Substitutions in a minibinder against pantoate–β-alanine ligase

Target, bacterial pantoate–β-alanine ligase (AMP-forming): MSSRNVYLSPEQRAQSTVLYRALQRAKALVESGERDARKIIAEMQQLIATASEAKIDYIEIVSTKDLQPIERLDGQVLIALAVYFGKARLIDNIILEISGAHVREIAALP

Starting binder: MLSLEEVFEEFLRIAPEMLRDGKRDEETINAFQEAYDYLMENGPDSEEGKRADRLFDIVIKNLQ

A model of the two together, with the target as the first chain:
Amino acid sequence: MSSRNVYLSPEQRAQSTVLYRALQRAKALVESGERDARKIIAEMQQLIATASEAKIDYIEIVSTKDLQPIERLDGQVLIALAVYFGKARLIDNIILEISGAHVREIAALP
Amino acid sequence: MLSLEEVFEEFLRIAPEMLRDGKRDEETINAFQEAYDYLMENGPDSEEGKRADRLFDIVIKNLQ
């Protein structure tokens, strides 16, 4: 469920899955070995552009240690985005744990 | 009187404690909220305010 109280039209609701899909694209890139945050963000932007009513507020990749932007993904990172559909602002994120070649999605923090 | 920089440093100190260390008692959450509120009232267009606004959403979502 969106963190917003604002109503989505049926068309906007159908397009809102793009947030989930962008996060899954980012996860797949990291699982394939990609570590460049700029490239991952660019791929997310390209996917979101296919949703004609979506307007990106932000896409960020930060380290959970200090919540600072990270250029090369390592350790525990949080990939987050906010997207407007009209006046509705939707947010979503995933957390990945990266240890060398191993990548795991964290479902919940402690 | 604290500067925007000082309050944002406190904001950034608390958030990882909540997210990674599970420190989610009322006092910690209130301190985080107060730092956010100060930044939004006193410098919403500053770099500190803009970063805090984005990060607050992220942190709160992940406390659920």

All structures and changes in binding described here come from computation, not measurement.

1. P16→E is made in the starting binder, which serves as the template until a variant improves on it. P16, in helix 1, rests against target loop residues K65 and D66. The substitution is predicted to be strongly deleterious. The variant has no reliably modelled binding mode, but a carboxylate placed beside target D66 may well be repelled.

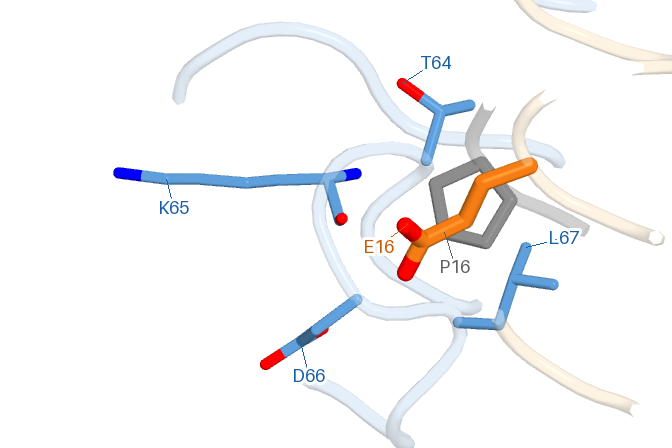
P16→E near target T64, K65, D66 and L67, with the old side chain gray, the new one orange and target residues blue. Here and below, any dashes link polar atoms that lie close in one sampled model; the text counts only contacts that most of the models share.

2. L19→W + L55→F + N62→W. L19 in helix 1 contacts target L67 and L109. In helix 3, L55 also meets target L67, and N62 hydrogen-bonds to target N93. The combination is computed to be unfavorable, and the binder's placement becomes uncertain. The added bulk may crowd the interface, though no one substitution can be blamed.

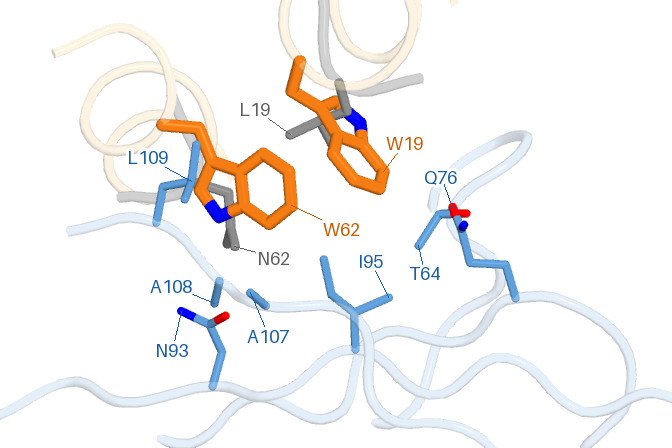
N62→W and L19→W with target T64, N93, I95 and L109.

3. D53→Q alters a helix 3 residue with no lasting target contact. This is expected to help, and the variant becomes the template. Q53 grazes target R89, binder D57 gains contact with target I91, and binder A15 eases away from target L67. Removing a negative charge one turn from binder D57 may let that residue settle better.

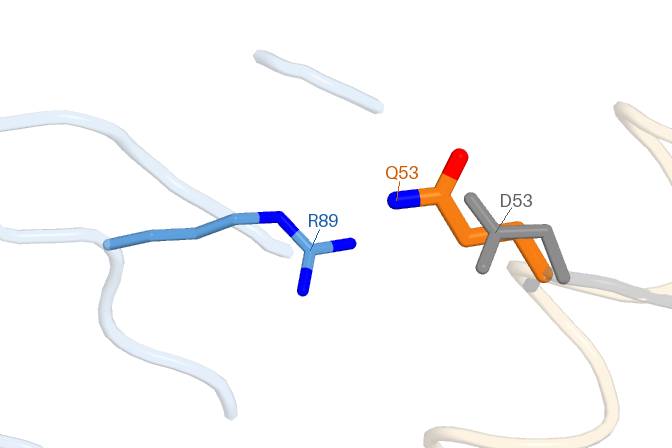
D53→Q beside target R89.

4. P16→V replaces a proline that, in this template, lies against target D66 and L67. The result is predicted to be highly beneficial and is carried forward. V16 keeps both contacts, and binder R20 gains a hydrogen bond to the backbone of target K65. Valine restores a backbone NH to helix 1 and may seat it better, while staying compact and lacking glutamate's charge.

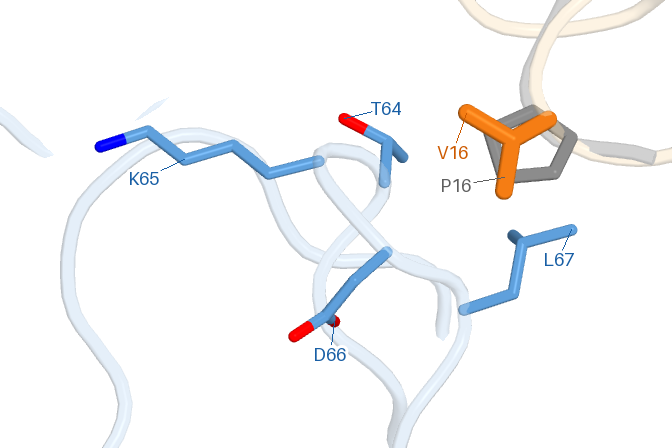
P16→V against target T64, K65, D66 and L67.

5. G22→H adds a side chain in the loop after helix 1, where glycine only brushes target P110. It is expected to hurt badly. H22 packs against target P110 and hydrogen-bonds to its backbone, but binder R24 loses its own bond there, and binder R20 loses packing with target K65. The new contacts seem to displace more valuable ones, and the loop may also need glycine's flexibility.

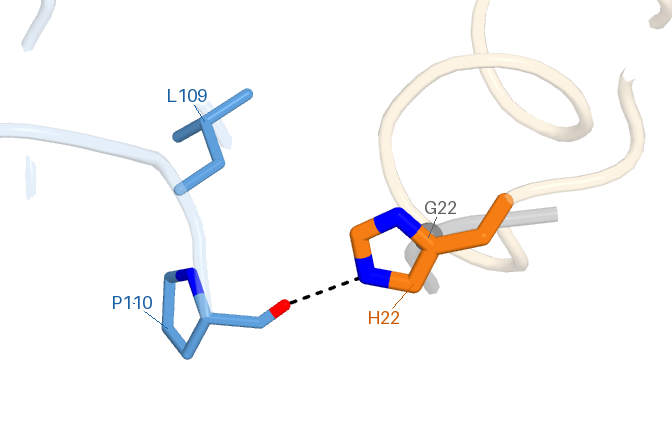
G22→H near target L109 and P110.

6. R24→P changes the loop residue that hydrogen-bonds to the backbone of target P110. The computed effect is strongly unfavorable. P24 makes no persistent target contact, and binder R20 loses both its packing and its hydrogen bond with target K65. Proline cannot donate a hydrogen bond, so the loop probably loses an anchor.

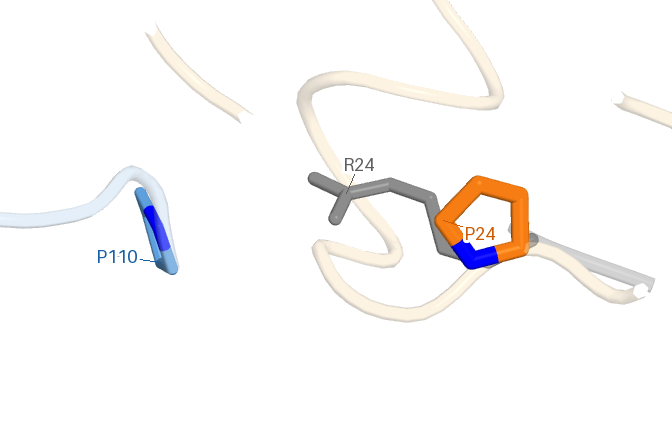
R24→P beside target P110.

7. L12→Y + R51→S + R54→F. L12 in helix 1 lightly touches target D66, L67 and Q68. In helix 3, R51 hydrogen-bonds to target Q68, while R54 contacts target Y58 and forms a salt bridge with target E60. Together the substitutions are predicted to be deleterious. Y12 bonds to the backbone of target D66 and F54 covers target Y58, E60 and V62, but S51 disengages and the E60 salt bridge is gone. Binder K61 and N62 gain polar contacts, while V16, I58 and K61 lose some packing. The lost arginine interactions may outweigh the gains, although the individual effects are not separated.

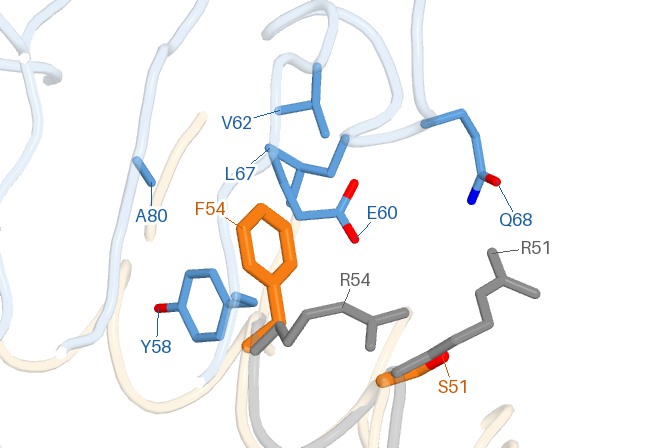
R54→F and R51→S with target Y58, E60, V62 and Q68.

8. R24→E reverses the charge of the residue bonded to the backbone of target P110. This is expected to hurt considerably. E24 finds no stable partner, and binder R20 loses its bond to the backbone of target K65. New packing of binder L12 on target L67 and binder R20 on target T64 does not compensate. Like proline, glutamate offers no side-chain donor, which suggests that arginine's hydrogen bond matters.

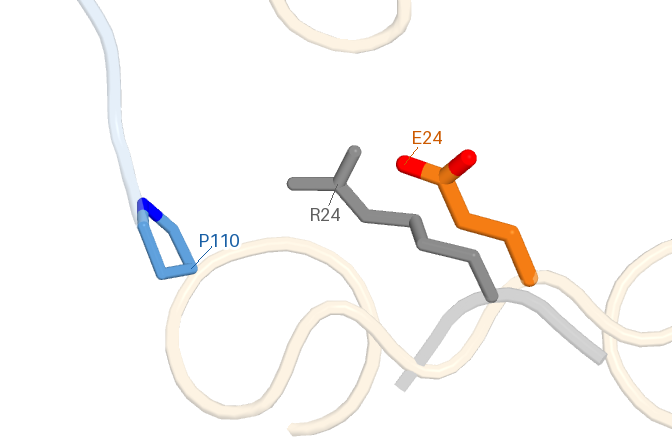
R24→E beside target P110.

9. D57→N neutralizes a helix 3 residue that forms a salt bridge with target R89, hydrogen-bonds to target Y58 and packs against target Y58 and I91. The substitution is computed to be very unfavorable, leaving no trustworthy model of the complex. Asparagine is almost the same size as aspartate, so the missing charge opposite target R89 is the likely cause.

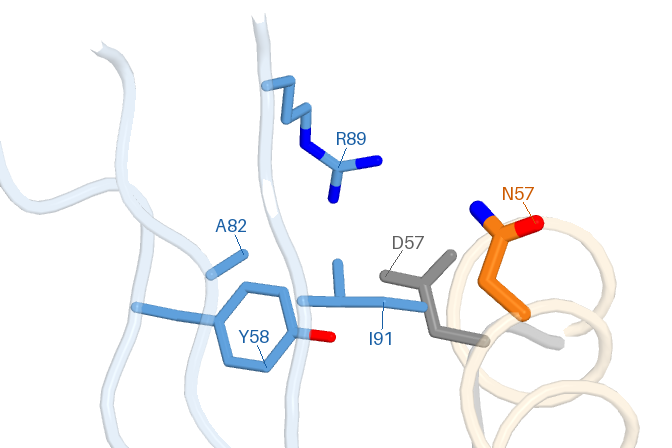
Binder D57→N among target Y58, A82, R89 and I91.

10. L12→R replaces the leucine that skims target D66, L67 and Q68. The prediction is that it is beneficial, and the variant becomes the template. R12 hydrogen-bonds to the backbone of target D66 and packs against target Q68, though binder D57 loses packing with target Y58. A long donor side chain appears to suit this polar loop. Y12 made a similar bond in variant 7, where the other substitutions may have masked any benefit.

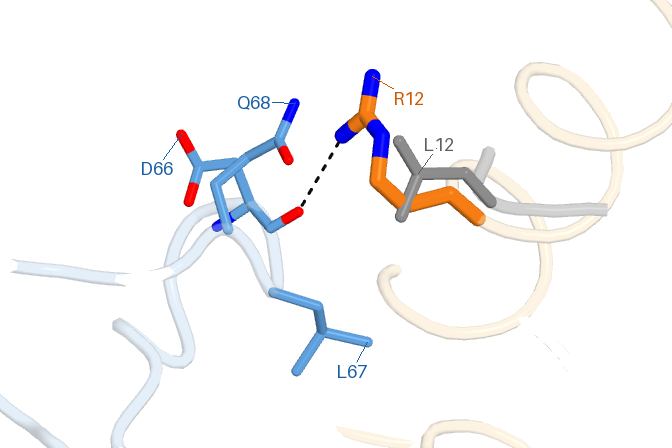
L12→R alongside target D66, L67 and Q68.

11. L19→F + R51→M + D57→Y. L19 sits against target L67 and L109, and R51 here only grazes target Q68 and P69. Binder D57 pairs with target R89 and also engages Y58 and I91. The set is predicted to be severely deleterious, and no dependable binding geometry emerges. Given variant 9, losing the charge at binder position 57 could be enough, but the other substitutions may contribute.

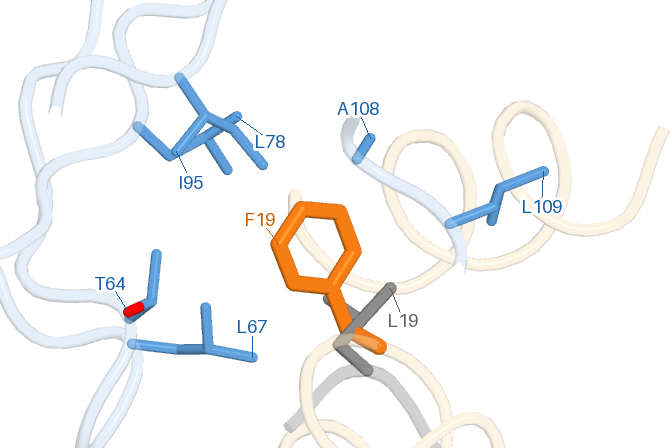
L19→F among target T64, L67, L78, I95 and L109.

12. R24→Y + R51→Q + K61→L. R24 bonds to the backbone of target P110, R51 lightly meets target Q68 and P69, and K61 in helix 3 lies on target I91 and D92. Computation finds the combination strongly unfavorable. Y24 makes only glancing contact with target P110, and Q51 has no consistent partner. L61 extends its packing to target N93, and binder D57 again packs against target Y58. Loss of the R24 bond is the leading suspect, in line with variants 6 and 8.

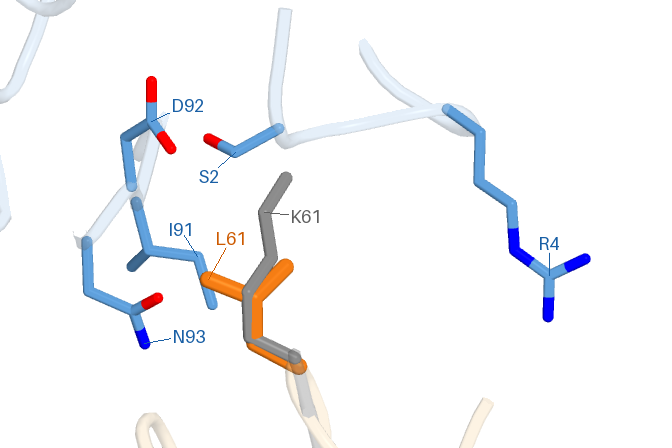
K61→L near target I91, D92 and N93.

13. R12→L + V16→I + R20→Q all fall in helix 1. R12 bonds to the backbone of target D66 and contacts Q68, V16 meets target D66 and L67, and R20 rests on target K65. These substitutions are expected to hurt substantially. L12 touches target L67 but gives up the hydrogen bond, I16 keeps valine's contacts, and Q20 bonds to the backbone of target T64. Undoing the gain of variant 10 probably accounts for part of the decline. Isoleucine may also be too large, but it is not tested alone.

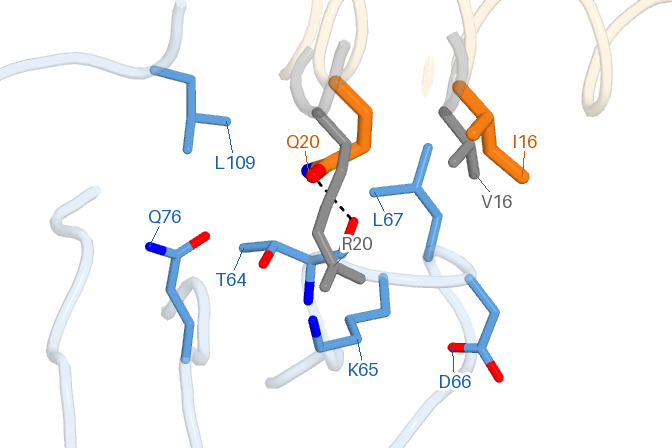
V16→I and R20→Q along target T64, K65, D66 and L67.

14. A15→K lengthens a helix 1 residue that just reaches target L67. The predicted effect is strongly deleterious, and the binder can no longer be placed with confidence. A long, charged side chain probably fits poorly so near this hydrophobic target residue.

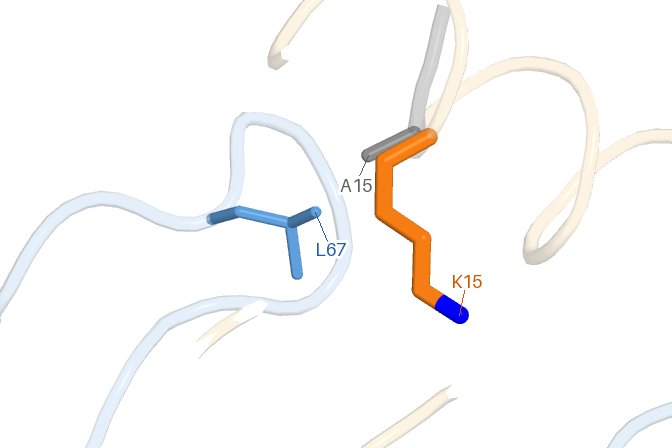
A15→K next to target L67.

15. L19→Y replaces the leucine that contacts target L67 and L109. It is computed to be unfavorable. Y19 keeps both contacts and adds target T64, and binder D57 regains packing with target Y58, so the contacts do not explain the result. The site may prefer an aliphatic shape to a ring, which would also fit the variants containing W19 and F19.

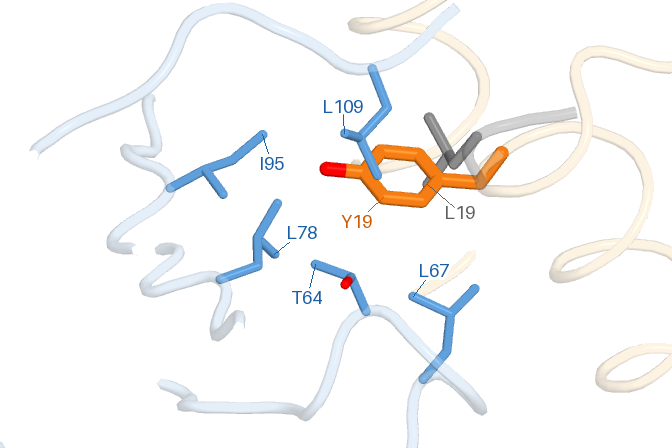
L19→Y among target T64, L67, L78, I95 and L109.

16. L2→M + R20→Q + K61→L. L2, at the binder's N-terminus, has no regular target contact. R20 lies against target K65, and K61 against target I91 and D92. The three together are expected to help, and all enter the template. M2 stays off the interface, Q20 packs against target T64, and L61 covers target I91, D92 and N93. Leucine may suit target I91 better, and glutamine removes a positive charge near target K65, but credit cannot be assigned. Both appeared in variants 12 or 13, which suggests that their companions caused those predicted losses.

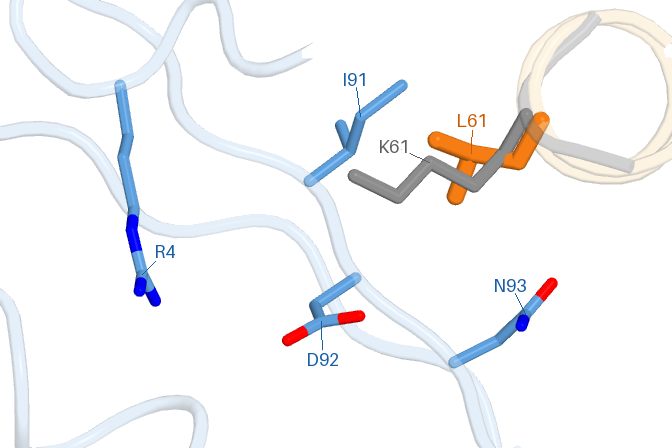
K61→L with target R4, I91, D92 and N93.

17. R51→M replaces an arginine that, in this template, hydrogen-bonds to target Q68. On its own, this is predicted to be deleterious. M51 holds no steady contact with the target. The shorter S51 and Q51 also disengaged, so the position seems to need both reach and a hydrogen-bond donor.

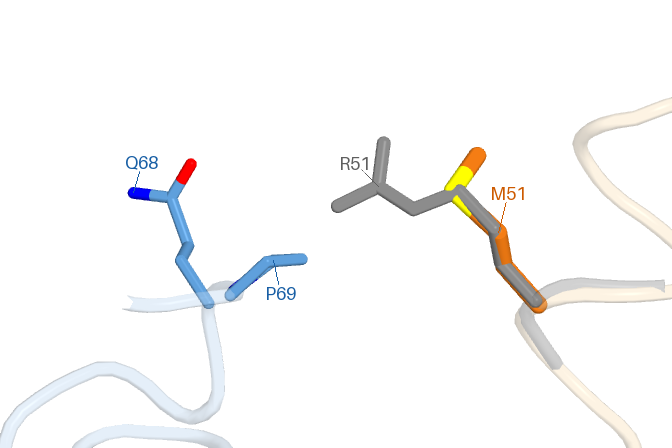
R51→M near target Q68 and P69.

18. L61→E puts an acid where leucine packs against target I91, D92 and N93. The change is expected to hurt. E61 retains target I91 and picks up target S2, but loses the other two contacts. Repulsion from target D92 is plausible, as both lysine and leucine stay in contact with it.

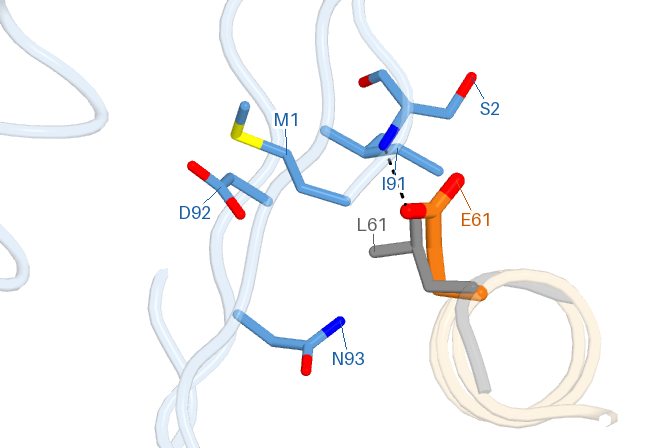
L61→E with target S2, I91, D92 and N93.

The best design is variant 16, which carries L2→M + L12→R + P16→V + R20→Q + D53→Q + K61→L. It is predicted to bind far better than the starting binder, with a confidently modelled interface.

Final binder: MMSLEEVFEEFRRIAVEMLQDGKRDEETINAFQEAYDYLMENGPDSEEGKRAQRLFDIVILNLQ

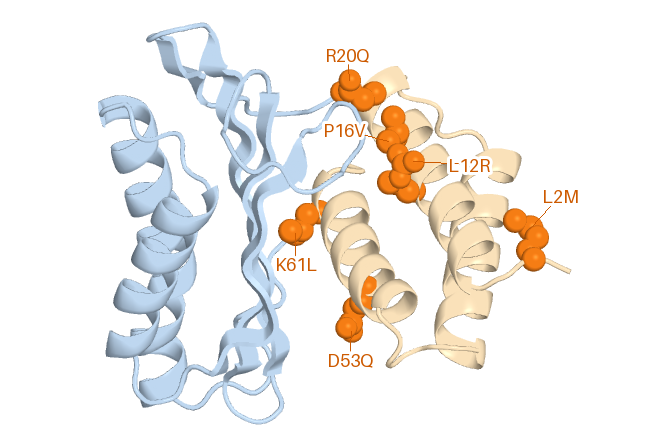
The final complex, with the target pale blue, the binder pale orange and the side chains that differ from the start as orange spheres.

Against the target's T64–Q68 loop, the predictions favor a long donor at binder position 12, a small residue at 15, compact and uncharged valine at 16, and leucine at 19, which also reaches target L109. Binder R51 should keep its bond to target Q68. In the binder's loop, they favor glycine at 22 and arginine at 24, bonded to the backbone of target P110.

On the target's strands, the predictions strongly favor aspartate at binder position 57, opposite target R89, and prefer glutamine to aspartate at 53. L61 over target I91 and Q20 beside target T64 are supported only as part of a combination. The final model also pairs binder R54 with target E60, L55 with target L67, I58 with target L78 and A80, and N62 with target N93, though none of these is tested alone.

The predictions disfavor acids at binder positions 16, 24 and 61, lysine at 15, aromatic rings at 19, and new contacts gained at the expense of the R24 hydrogen bond or the D57 salt bridge.